# Binding a CHRD domain-containing protein, side chain by side chain

The target is a CHRD domain-containing protein from a Chloroflexia bacterium.

Target sequence: MTRLTTFKTLTIGAALAGSFGLAGAGLALAQDEPAVTPSHPGHIHAGTCGEDLDPNPIGPLNNIEPRMNEESDDENANTPQGVLTAPGVLASLSEEVEVPWEDMLATSHAINIHESDENIDVYIACGDIGGVVVEGELVVSLQPQNDSGYTGIAVLTEDGDGNVDVEVYLSEPAEASTQPEVTPTPEPTPEETVVITETEEVTAGEATARATEEAGD

Starting minibinder: GYDDDSPEDQRAWRAQLDYLRKLRDVLEQRMIRLLQKGGGGSKNYEDFSDLYDRTERLIAKYQ

Co-folded model of the target and the binder:
């Protein structure tokens, strides 16, 4: 008896039909989105990566972007080849950053990299400045922030005016691809990191299956 | 500085060197994946190769 009432509630199938019709239209609109060139702001901050980072930067860097080969390597110089969406390496060189070298090393400082100019509050990579200077170069590791999957290095050198030159290399996260792994290596959530940005931790494994079904994110 | 370095300097040096070696391994894996997908002449492969070479030179300085 009550089972038939639940079936009647499902008669809202007209809403279902309207839903898939709308989905088709949405797909057509998204087809020609222009490619977005990655551009990540970076800065020297006082403090250390994480909770103790001063959010007010003291040394702006040039944005970390795809390297441009201006020397004209043939027609292939800056033309994508192979897998167009494959992750790559981003870089920047910032010369004469107005942070005194001695001050930078005397107290806690960090290199912090942001998601974009539009999402400056989202951190993707950070590295505490410090360690041994070898042959005039200080290598700083850049660790992922917020499970971004970004990693890299910064190479710092003292410039002629006692400030700093900063060279950044940032490796983009390996996308969740169909890895040809035969063995069960369920790395606990490489793709689900994207789904997890909004969802709860409890859904790491299950959200994958549900997210594809519901597109509910 | 092997003998002259403080324990703090030795720890920092080890962490820097260990990270560089880890980064080299990651870059090698990404270059292999690009080759498997037919990206062996791509700008992305060139950029990974350049960073790999830079990292190797840094490792040579630090070890």
């Amino acid at each position: 008896m009550t089972r038939l009432t639940t079936f009647k509630t499902l008669t809202i199938g007209a809403a279902l039909a309207g839903s898939f019709g709308l989905a088709g239209a949405g797909l057509a609109l998204a087809q020609d989105e222009p490619a977005v060139t990655p551009s990540h702001p970076g800065h020297i901050h006082a403090g250390t990566c994480g909770e103790d980072l001063d959010p007010n930067p003291i040394g702006p860097l040039n944005n970390i972007e795809p390297r441009m080969n201006e020397e004209s390597d043939d027609e292939n110089a800056n033309t994508p080849q192979g897998v167009l969406t494959a992750p790559g390496v981003l870089a920047s060189l910032s010369e004469e950053v107005e942070v005194p070298w001695e001050d930078m090393l005397a107290t806690s400082h960090a290199i912090n990299i942001h998601e974009s100019d539009e999402n400056i509050d989202v951190y993707i990579a950070c590295g505490d400045i410090g360690g041994v200077v070898v042959e005039g170069e200080l290598v700083v590791s850049l660790q992922p922030q917020n499970d971004s999957g970004y990693t890299g290095i910064a190479v710092l050198t003292e410039d002629g005016d006692g400030n700093v030159d900063v060279e950044v290399y940032l490796s983009e996260p390996a996308e969740a691809s169909t890895q040809p792994e035969v063995t069960p290596t369920p790395e606990p959530t490489p793709e689900e990191t994207v789904v997890i940005t909004e969802t709860e931790e409890v859904t790491a494994g299950e959200a994958t299956a549900r997210a594809t079904e519901e597109a509910g994110d | 500085g092997y003998d002259d370095d403080s324990p703090e300097d030795q720890r920092a040096w080890r962490a820097q060197l260990d990270y560089l070696r880890k980064l080299r391994d990651v870059l090698e894996q990404r270059m292999i994946r690009l080759l498997q997908k037919g990206g062996g002449g791509s700008k992305n492969y060139e950029d990974f190769s350049d960073l790999y070479d830079r990292t190797e030179r840094l490792i040579a300085k630090y070890q």

All structures and binding outcomes here are computed predictions, not laboratory measurements.

## The binder's two helices and their connecting loop

Is G38R/D47I worth pursuing for binding? The binder's Gly38, in the loop, has no steady target contact, while its Asp47, on helix 2, forms a salt bridge with target Arg67 and touches target Val89.

Result: No, predicted binding is far worse than at the start, and the binder cannot be placed reliably. Losing the charge pair is a plausible cause, but either substitution could be responsible.

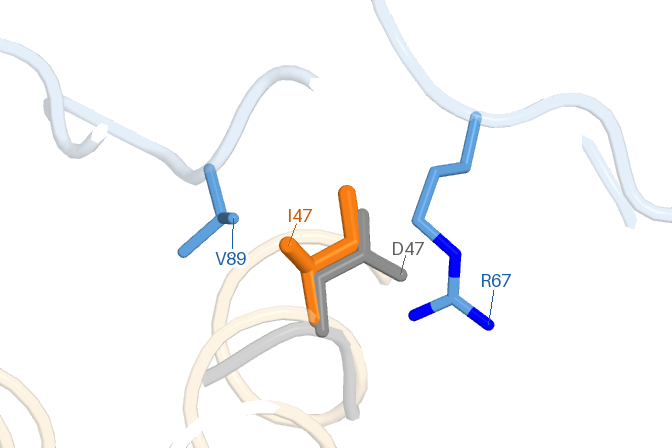
D47I overlaid on the earlier pose, with the old side chain gray, the new one orange, and target Arg67 and Val89 blue. In every panel, a dashed line is a polar contact in that particular model; the text goes by what most predictions agree on, which may be fewer bonds.

Consider Q16L, on helix 1. The binder's Gln16 rests against target Gly131 and hydrogen-bonds to the target backbone at Val132 and Val139. Does leucine raise, lower or preserve binding?

Result: It lowers predicted binding sharply, leaving no dependable pose. Leucine's side chain cannot form hydrogen bonds, so those backbone groups probably go unpartnered.

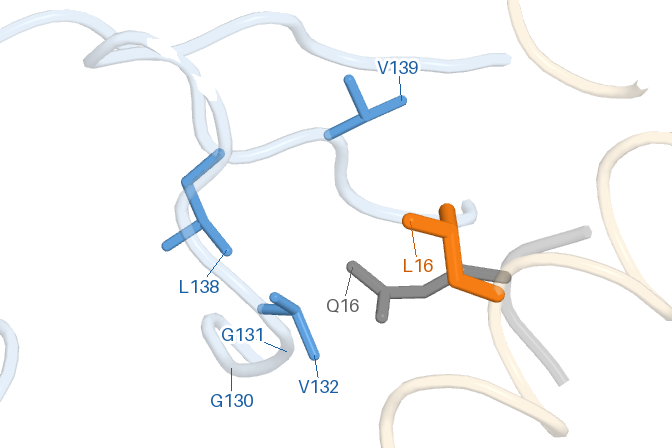
Q16L beside target Gly131, Val132 and Val139.

The binder's Ala12, a turn earlier, also touches target Gly131. Does A12Q weaken or strengthen the grip?

Result: It weakens the predicted grip. Gln12 keeps that contact, but the pose shifts, perhaps to accommodate the longer side chain.

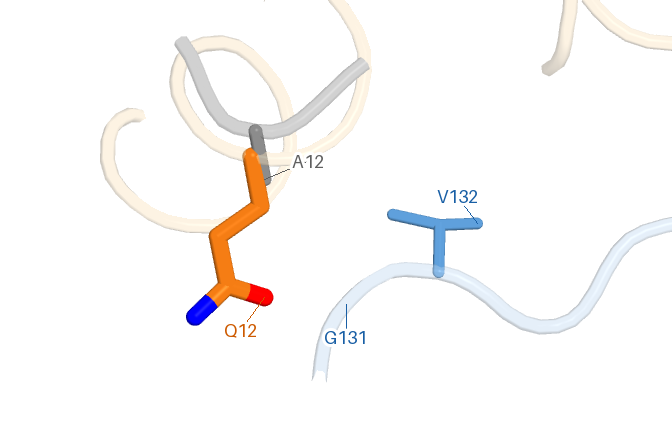
A12Q beside target Gly131 and Val132.

Farther along helix 1, Arg30 hydrogen-bonds to the target's Ser171 and Glu172 backbone and lies against its Pro173. How does R30L look for binding?

Result: Poor; modelled binding deteriorates greatly. The placement is uncertain, but leucine likely lacks the reach and hydrogen-bond donors this site needs.

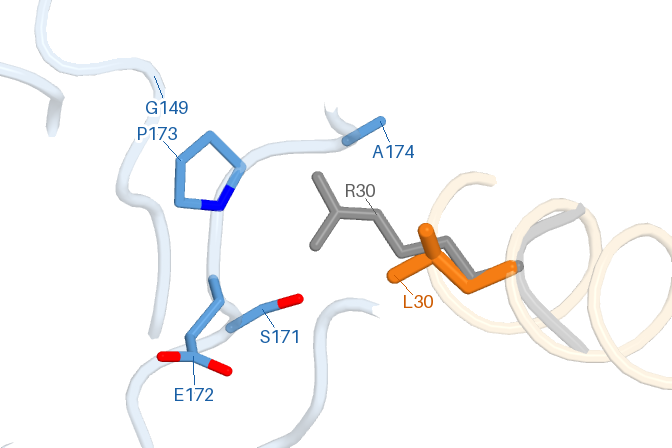
R30L on the earlier pose, near target Ser171, Glu172 and Pro173.

Is A12G/G38A worth pursuing? It removes the binder methyl group that touches target Gly131 and adds one at a loop position with no steady target contact.

Result: No, it is predicted to bind far worse, with no trustworthy pose. Glycine may loosen helix 1, or alanine may strain the loop; the two effects cannot be separated here.

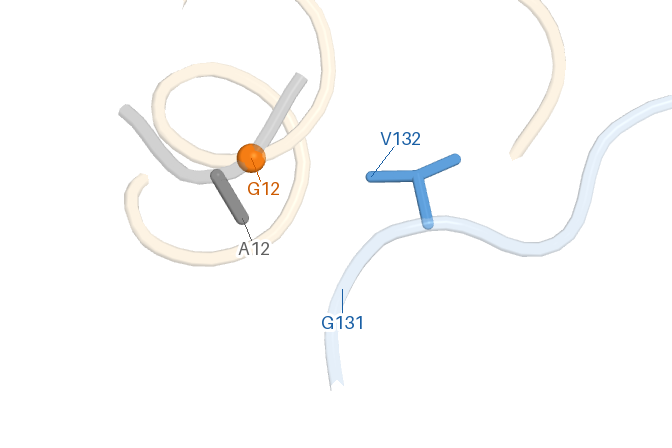
A12G on the earlier pose, near target Gly131 and Val132.

## The target's strands and neighbouring loops

Consider L58I, which changes a helix 2 leucine resting on target Val139. Does it raise, lower or preserve binding?

Result: It lowers predicted binding dramatically, and no clear pose emerges. Both side chains are hydrophobic and equal in size, so shape probably matters: isoleucine branches closer to the backbone.

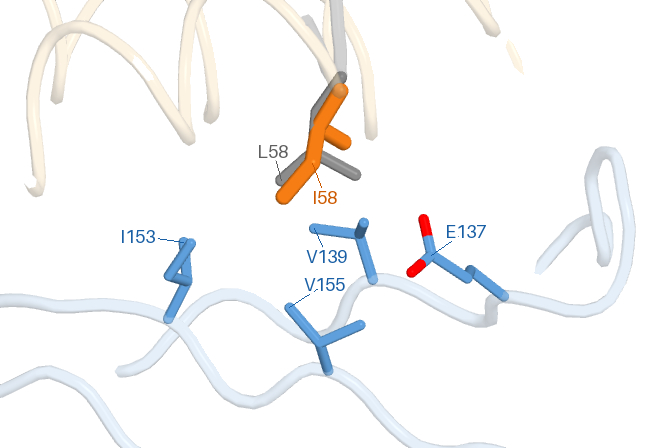
L58I on the earlier pose, near target Val139, Ile153 and Val155.

The binder's Tyr62, near the end of helix 2, touches target Val134 and Val139 and hydrogen-bonds to the target backbone at Val132 and Val139. Does Y62Q weaken or strengthen the grip?

Result: It greatly weakens the modelled grip, leaving the placement unresolved. Glutamine can hydrogen-bond, but probably cannot match the ring's reach and packing surface.

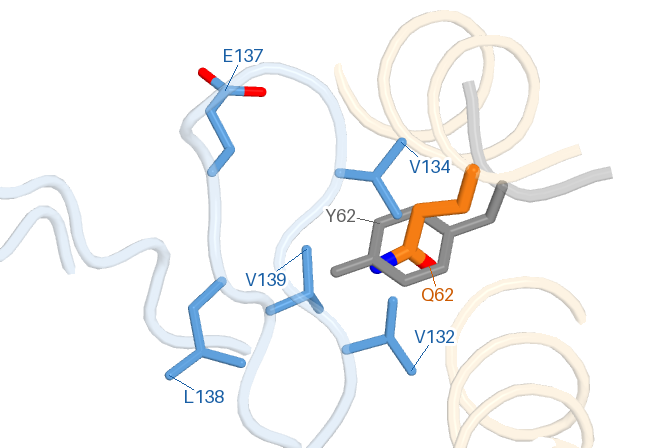
Y62Q on the earlier pose, near target Val132, Val134 and Val139.

How does L34W/F48M look for binding? Leu34 on helix 1 only grazes target Ala86, while Phe48 on helix 2 covers target Pro87, Gly88 and Val89.

Result: Poor; predicted binding falls steeply. In a shifted pose, binder Trp34 reaches target Val83 and Ala86, but binder Met48 keeps only target Val89, which binder Asp47 no longer touches. Losing the flat ring may be costly, though tryptophan's bulk could also contribute.

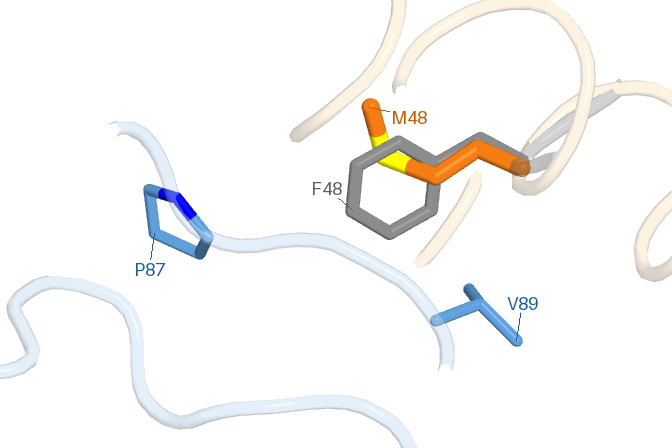
F48M near target Pro87 and Val89, with the old binder overlaid on the new pose.

Is D47K worth pursuing? It reverses the charge of binder Asp47, which pairs with target Arg67 and touches target Val89.

Result: No, it is predicted to bind far worse and has no reliable pose. Lysine likely turns attraction to the arginine into repulsion.

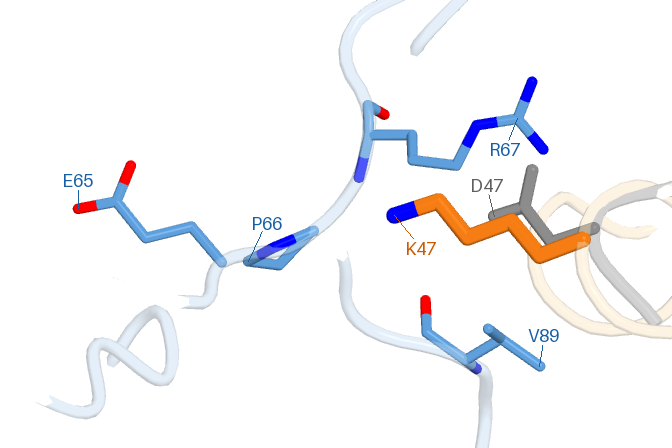
D47K on the earlier pose, near target Arg67 and Val89.

Consider R30V, replacing the binder arginine that contacts target Ser171, Glu172 and Pro173. Does it raise, lower or preserve binding?

Result: It lowers computed binding a great deal. Val30 merely brushes target Pro87. The binder shifts, bringing its Tyr2 against target Val132 and Val134, while its Asn44 loses a hydrogen bond to the target's Ala86 backbone. As with leucine, arginine's missing hydrogen bonds are a likely cause.

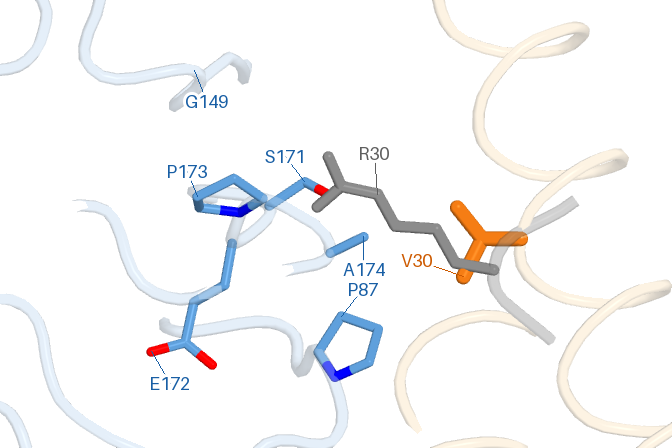
R30V among target Pro87, Ser171, Glu172 and Pro173.

Does Q16M weaken or strengthen the grip? It puts a flexible methionine where the binder's glutamine bonds to the target backbone at Val132 and Val139.

Result: It severely weakens the predicted grip, with no convincing pose. A similar length apparently cannot make up for the lost amide.

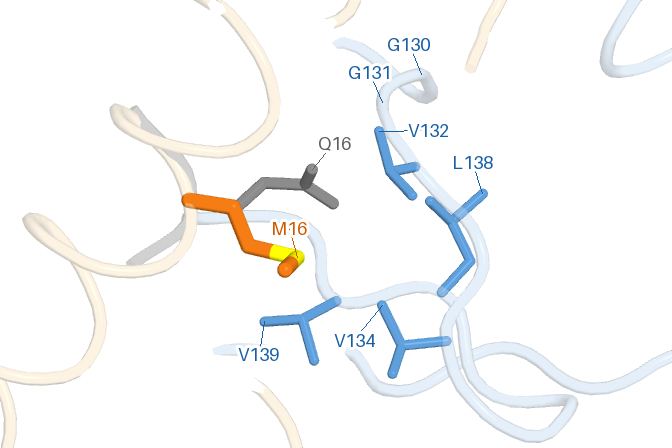
Q16M on the earlier pose, near target Gly131, Val132 and Val139.

How does Q16I/F48Y look? It replaces that same backbone-bonding glutamine and adds a hydroxyl to the binder ring covering target Pro87, Gly88 and Val89.

Result: Poor; modelled binding is far worse and the binder's position is uncertain. Given Q16L and Q16M, losing the amide could be enough, so this says little about tyrosine at position 48.

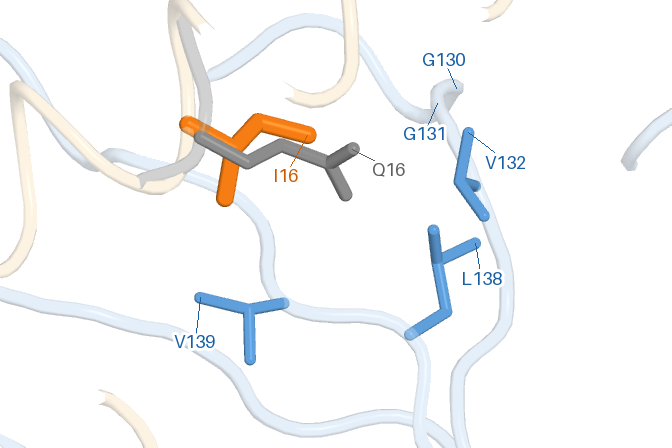
Q16I on the earlier pose, near target Gly131, Val132 and Val139.

Is D47Q/F48L worth pursuing? It changes both the binder aspartate paired with target Arg67 and the adjacent ring over target Pro87, Gly88 and Val89.

Result: No, predicted binding is far worse. Both new side chains touch target Val89, and Gln47 hydrogen-bonds to its backbone. The shifted binder gains packing through its Tyr2, Tyr19 and Leu34, but loses salt bridges from positions 47 and 50 to target Arg67 and from its Arg54 to target Glu137. Lost charge pairs and leucine's smaller footprint may both matter.

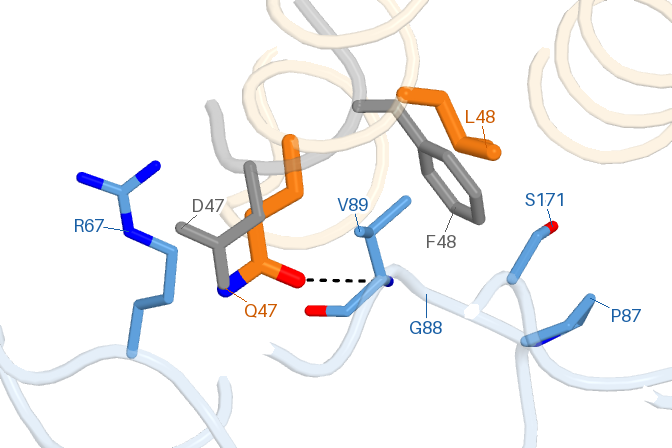
D47Q/F48L beside target Arg67, Pro87, Gly88 and Val89.

Consider L51E, on helix 2, where leucine nestles against target Val89 and Tyr169. Does it raise, lower or preserve binding?

Result: It lowers predicted binding sharply, and the pose is unresolved. Burying a carboxylate against this largely nonpolar patch is probably too costly.

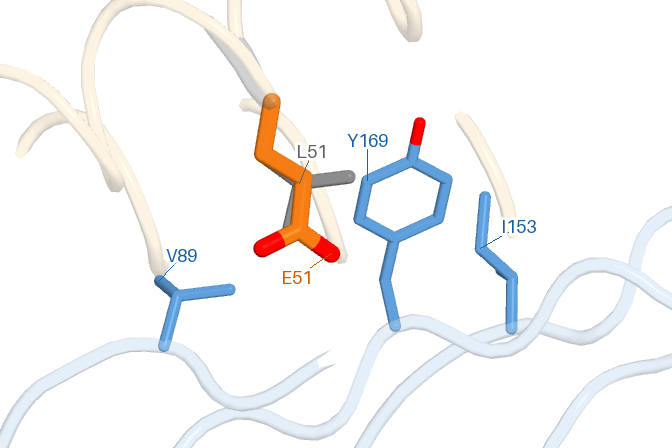
L51E on the earlier pose, near target Val89, Ile153 and Tyr169.

## The helix ends and the middle of helix 1

The binder's Lys37, at the end of helix 1, makes no lasting target contact. Does K37M weaken or strengthen the grip?

Result: It strengthens the predicted grip, and this variant replaces the start as the best design so far. Met37 meets target Val83, plausibly extending the hydrophobic interface. As the pose shifts, binder Arg30 and Lys43 gain contacts with target Ala174 and Asn78, respectively. Binder Lys61 loses its salt bridge to target Glu135, and binder Tyr62 its hydrogen bond to the target's Val132 backbone.

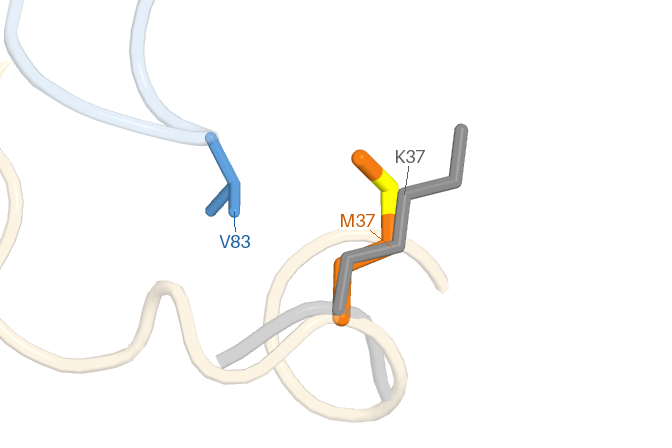
K37M near target Val83, with the old binder overlaid on the new pose.

With K37M carried forward, how does Y52Q/Y62R look? On helix 2, Tyr52 has no steady target contact, and Tyr62 now rests on target Val134.

Result: Poor; predicted binding falls far below the best design so far. Arg62 still touches target Val134, but the binder moves. Its Arg30 and Asn44 gain hydrogen bonds to the target backbone, while its Ala12 and Gln16 leave target Gly131, and Gln16 loses its bond to target Val132. Together with Y62Q, this suggests the ring at 62 matters, though Y52Q may contribute.

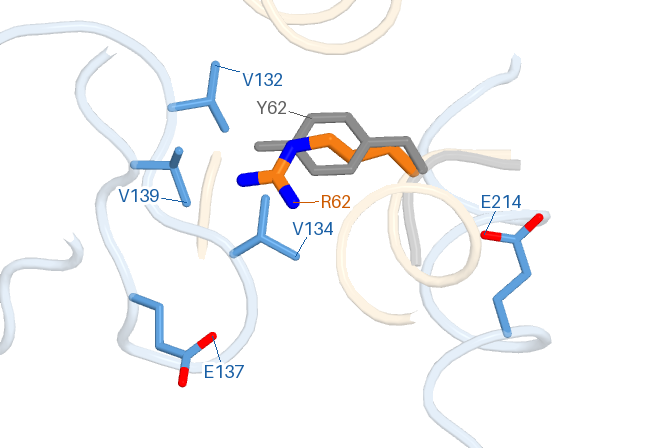
Y62R near target Val132, Val134 and Val139, with the old binder overlaid on the new pose.

Is adding L23F/K43V to the K37M design worth pursuing? Leu23, midway along helix 1, touches target Ile153. Lys43, early in helix 2, touches target Asn78 and hydrogen-bonds to the target's Arg67 backbone.

Result: Yes, it is predicted to bind better, and both substitutions join the best design so far. Phe23 spreads over target Thr151, Gly152 and Ile153, while binder Val43 meets target Gln81 and Gly82. In the shifted pose, binder Arg30 touches target Pro87, and binder Asn44 gains bonds to the target backbone at Val83 and Pro87, although binder Asp50 loses its salt bridge to target Arg67. Broader packing may explain the gain, but neither substitution is tested alone.

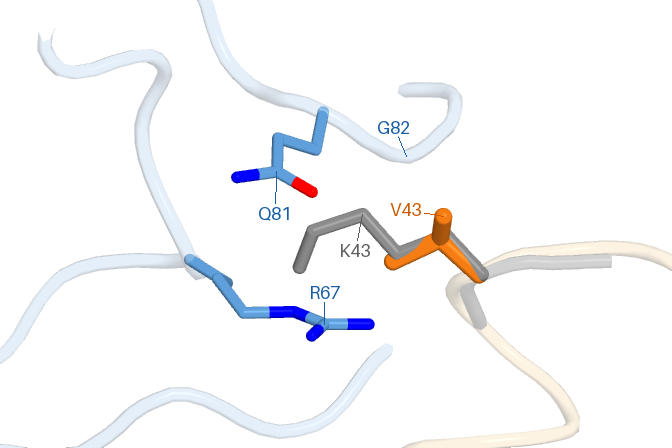
K43V near target Arg67, Gln81 and Gly82, with the old binder overlaid on the new pose.

Consider V43Q, replacing the binder valine beside target Gln81 and Gly82. Does it raise, lower or preserve binding?

Result: It roughly preserves predicted binding, and Val43 stays. The pose shifts, with Gln43 touching target Arg67 and hydrogen-bonding to its backbone. This tolerance hints that Phe23 matters more than Val43 in the preceding variant.

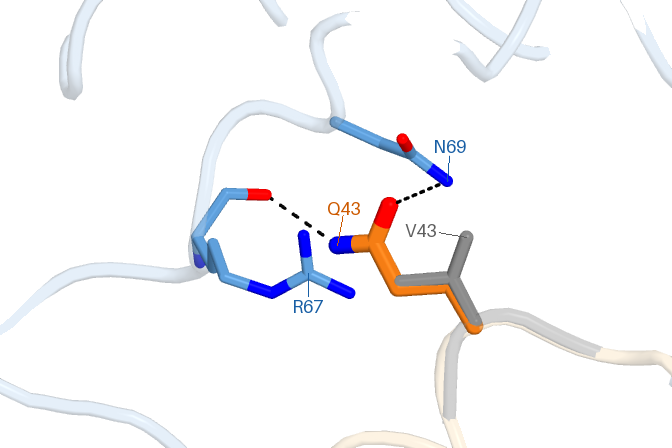
V43Q near target Arg67 and Asn69, with the old binder overlaid on the new pose.

## The whole interface

The best design overall carries L23F/K37M/K43V. It is predicted to bind far better than the start, with a confidently modelled interface.

Final sequence: GYDDDSPEDQRAWRAQLDYLRKFRDVLEQRMIRLLQMGGGGSVNYEDFSDLYDRTERLIAKYQ

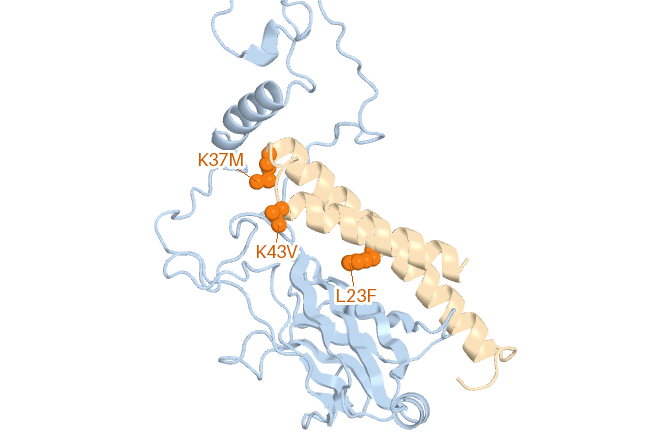
The final complex, with the target pale blue, the binder pale orange and the side chains changed by L23F/K37M/K43V as orange spheres.

The predictions favor a binder that hydrogen-bonds to this target's exposed backbone, using an amide at binder position 16, arginine's long polar reach at 30 and tyrosine at 62. The binder's Tyr19 and Asn44 also bond to backbone, though no variant tests them.

For packing, they favor a small alanine at binder position 12, leucines at 51 and 58, and probably aromatic rings at 23 and 48, both lying over target glycines. Binder position 47 is best kept acidic, facing target Arg67. Methionine is favored over lysine at 37, although its contact with target Val83 is not evident in the final pose. Position 43 accepts valine or glutamine.

The predictions argue against nonpolar replacements at binder positions 16 and 30, positive charge at 47, negative charge at 51, isoleucine's early branching at 58 and loss of the tyrosine at 62.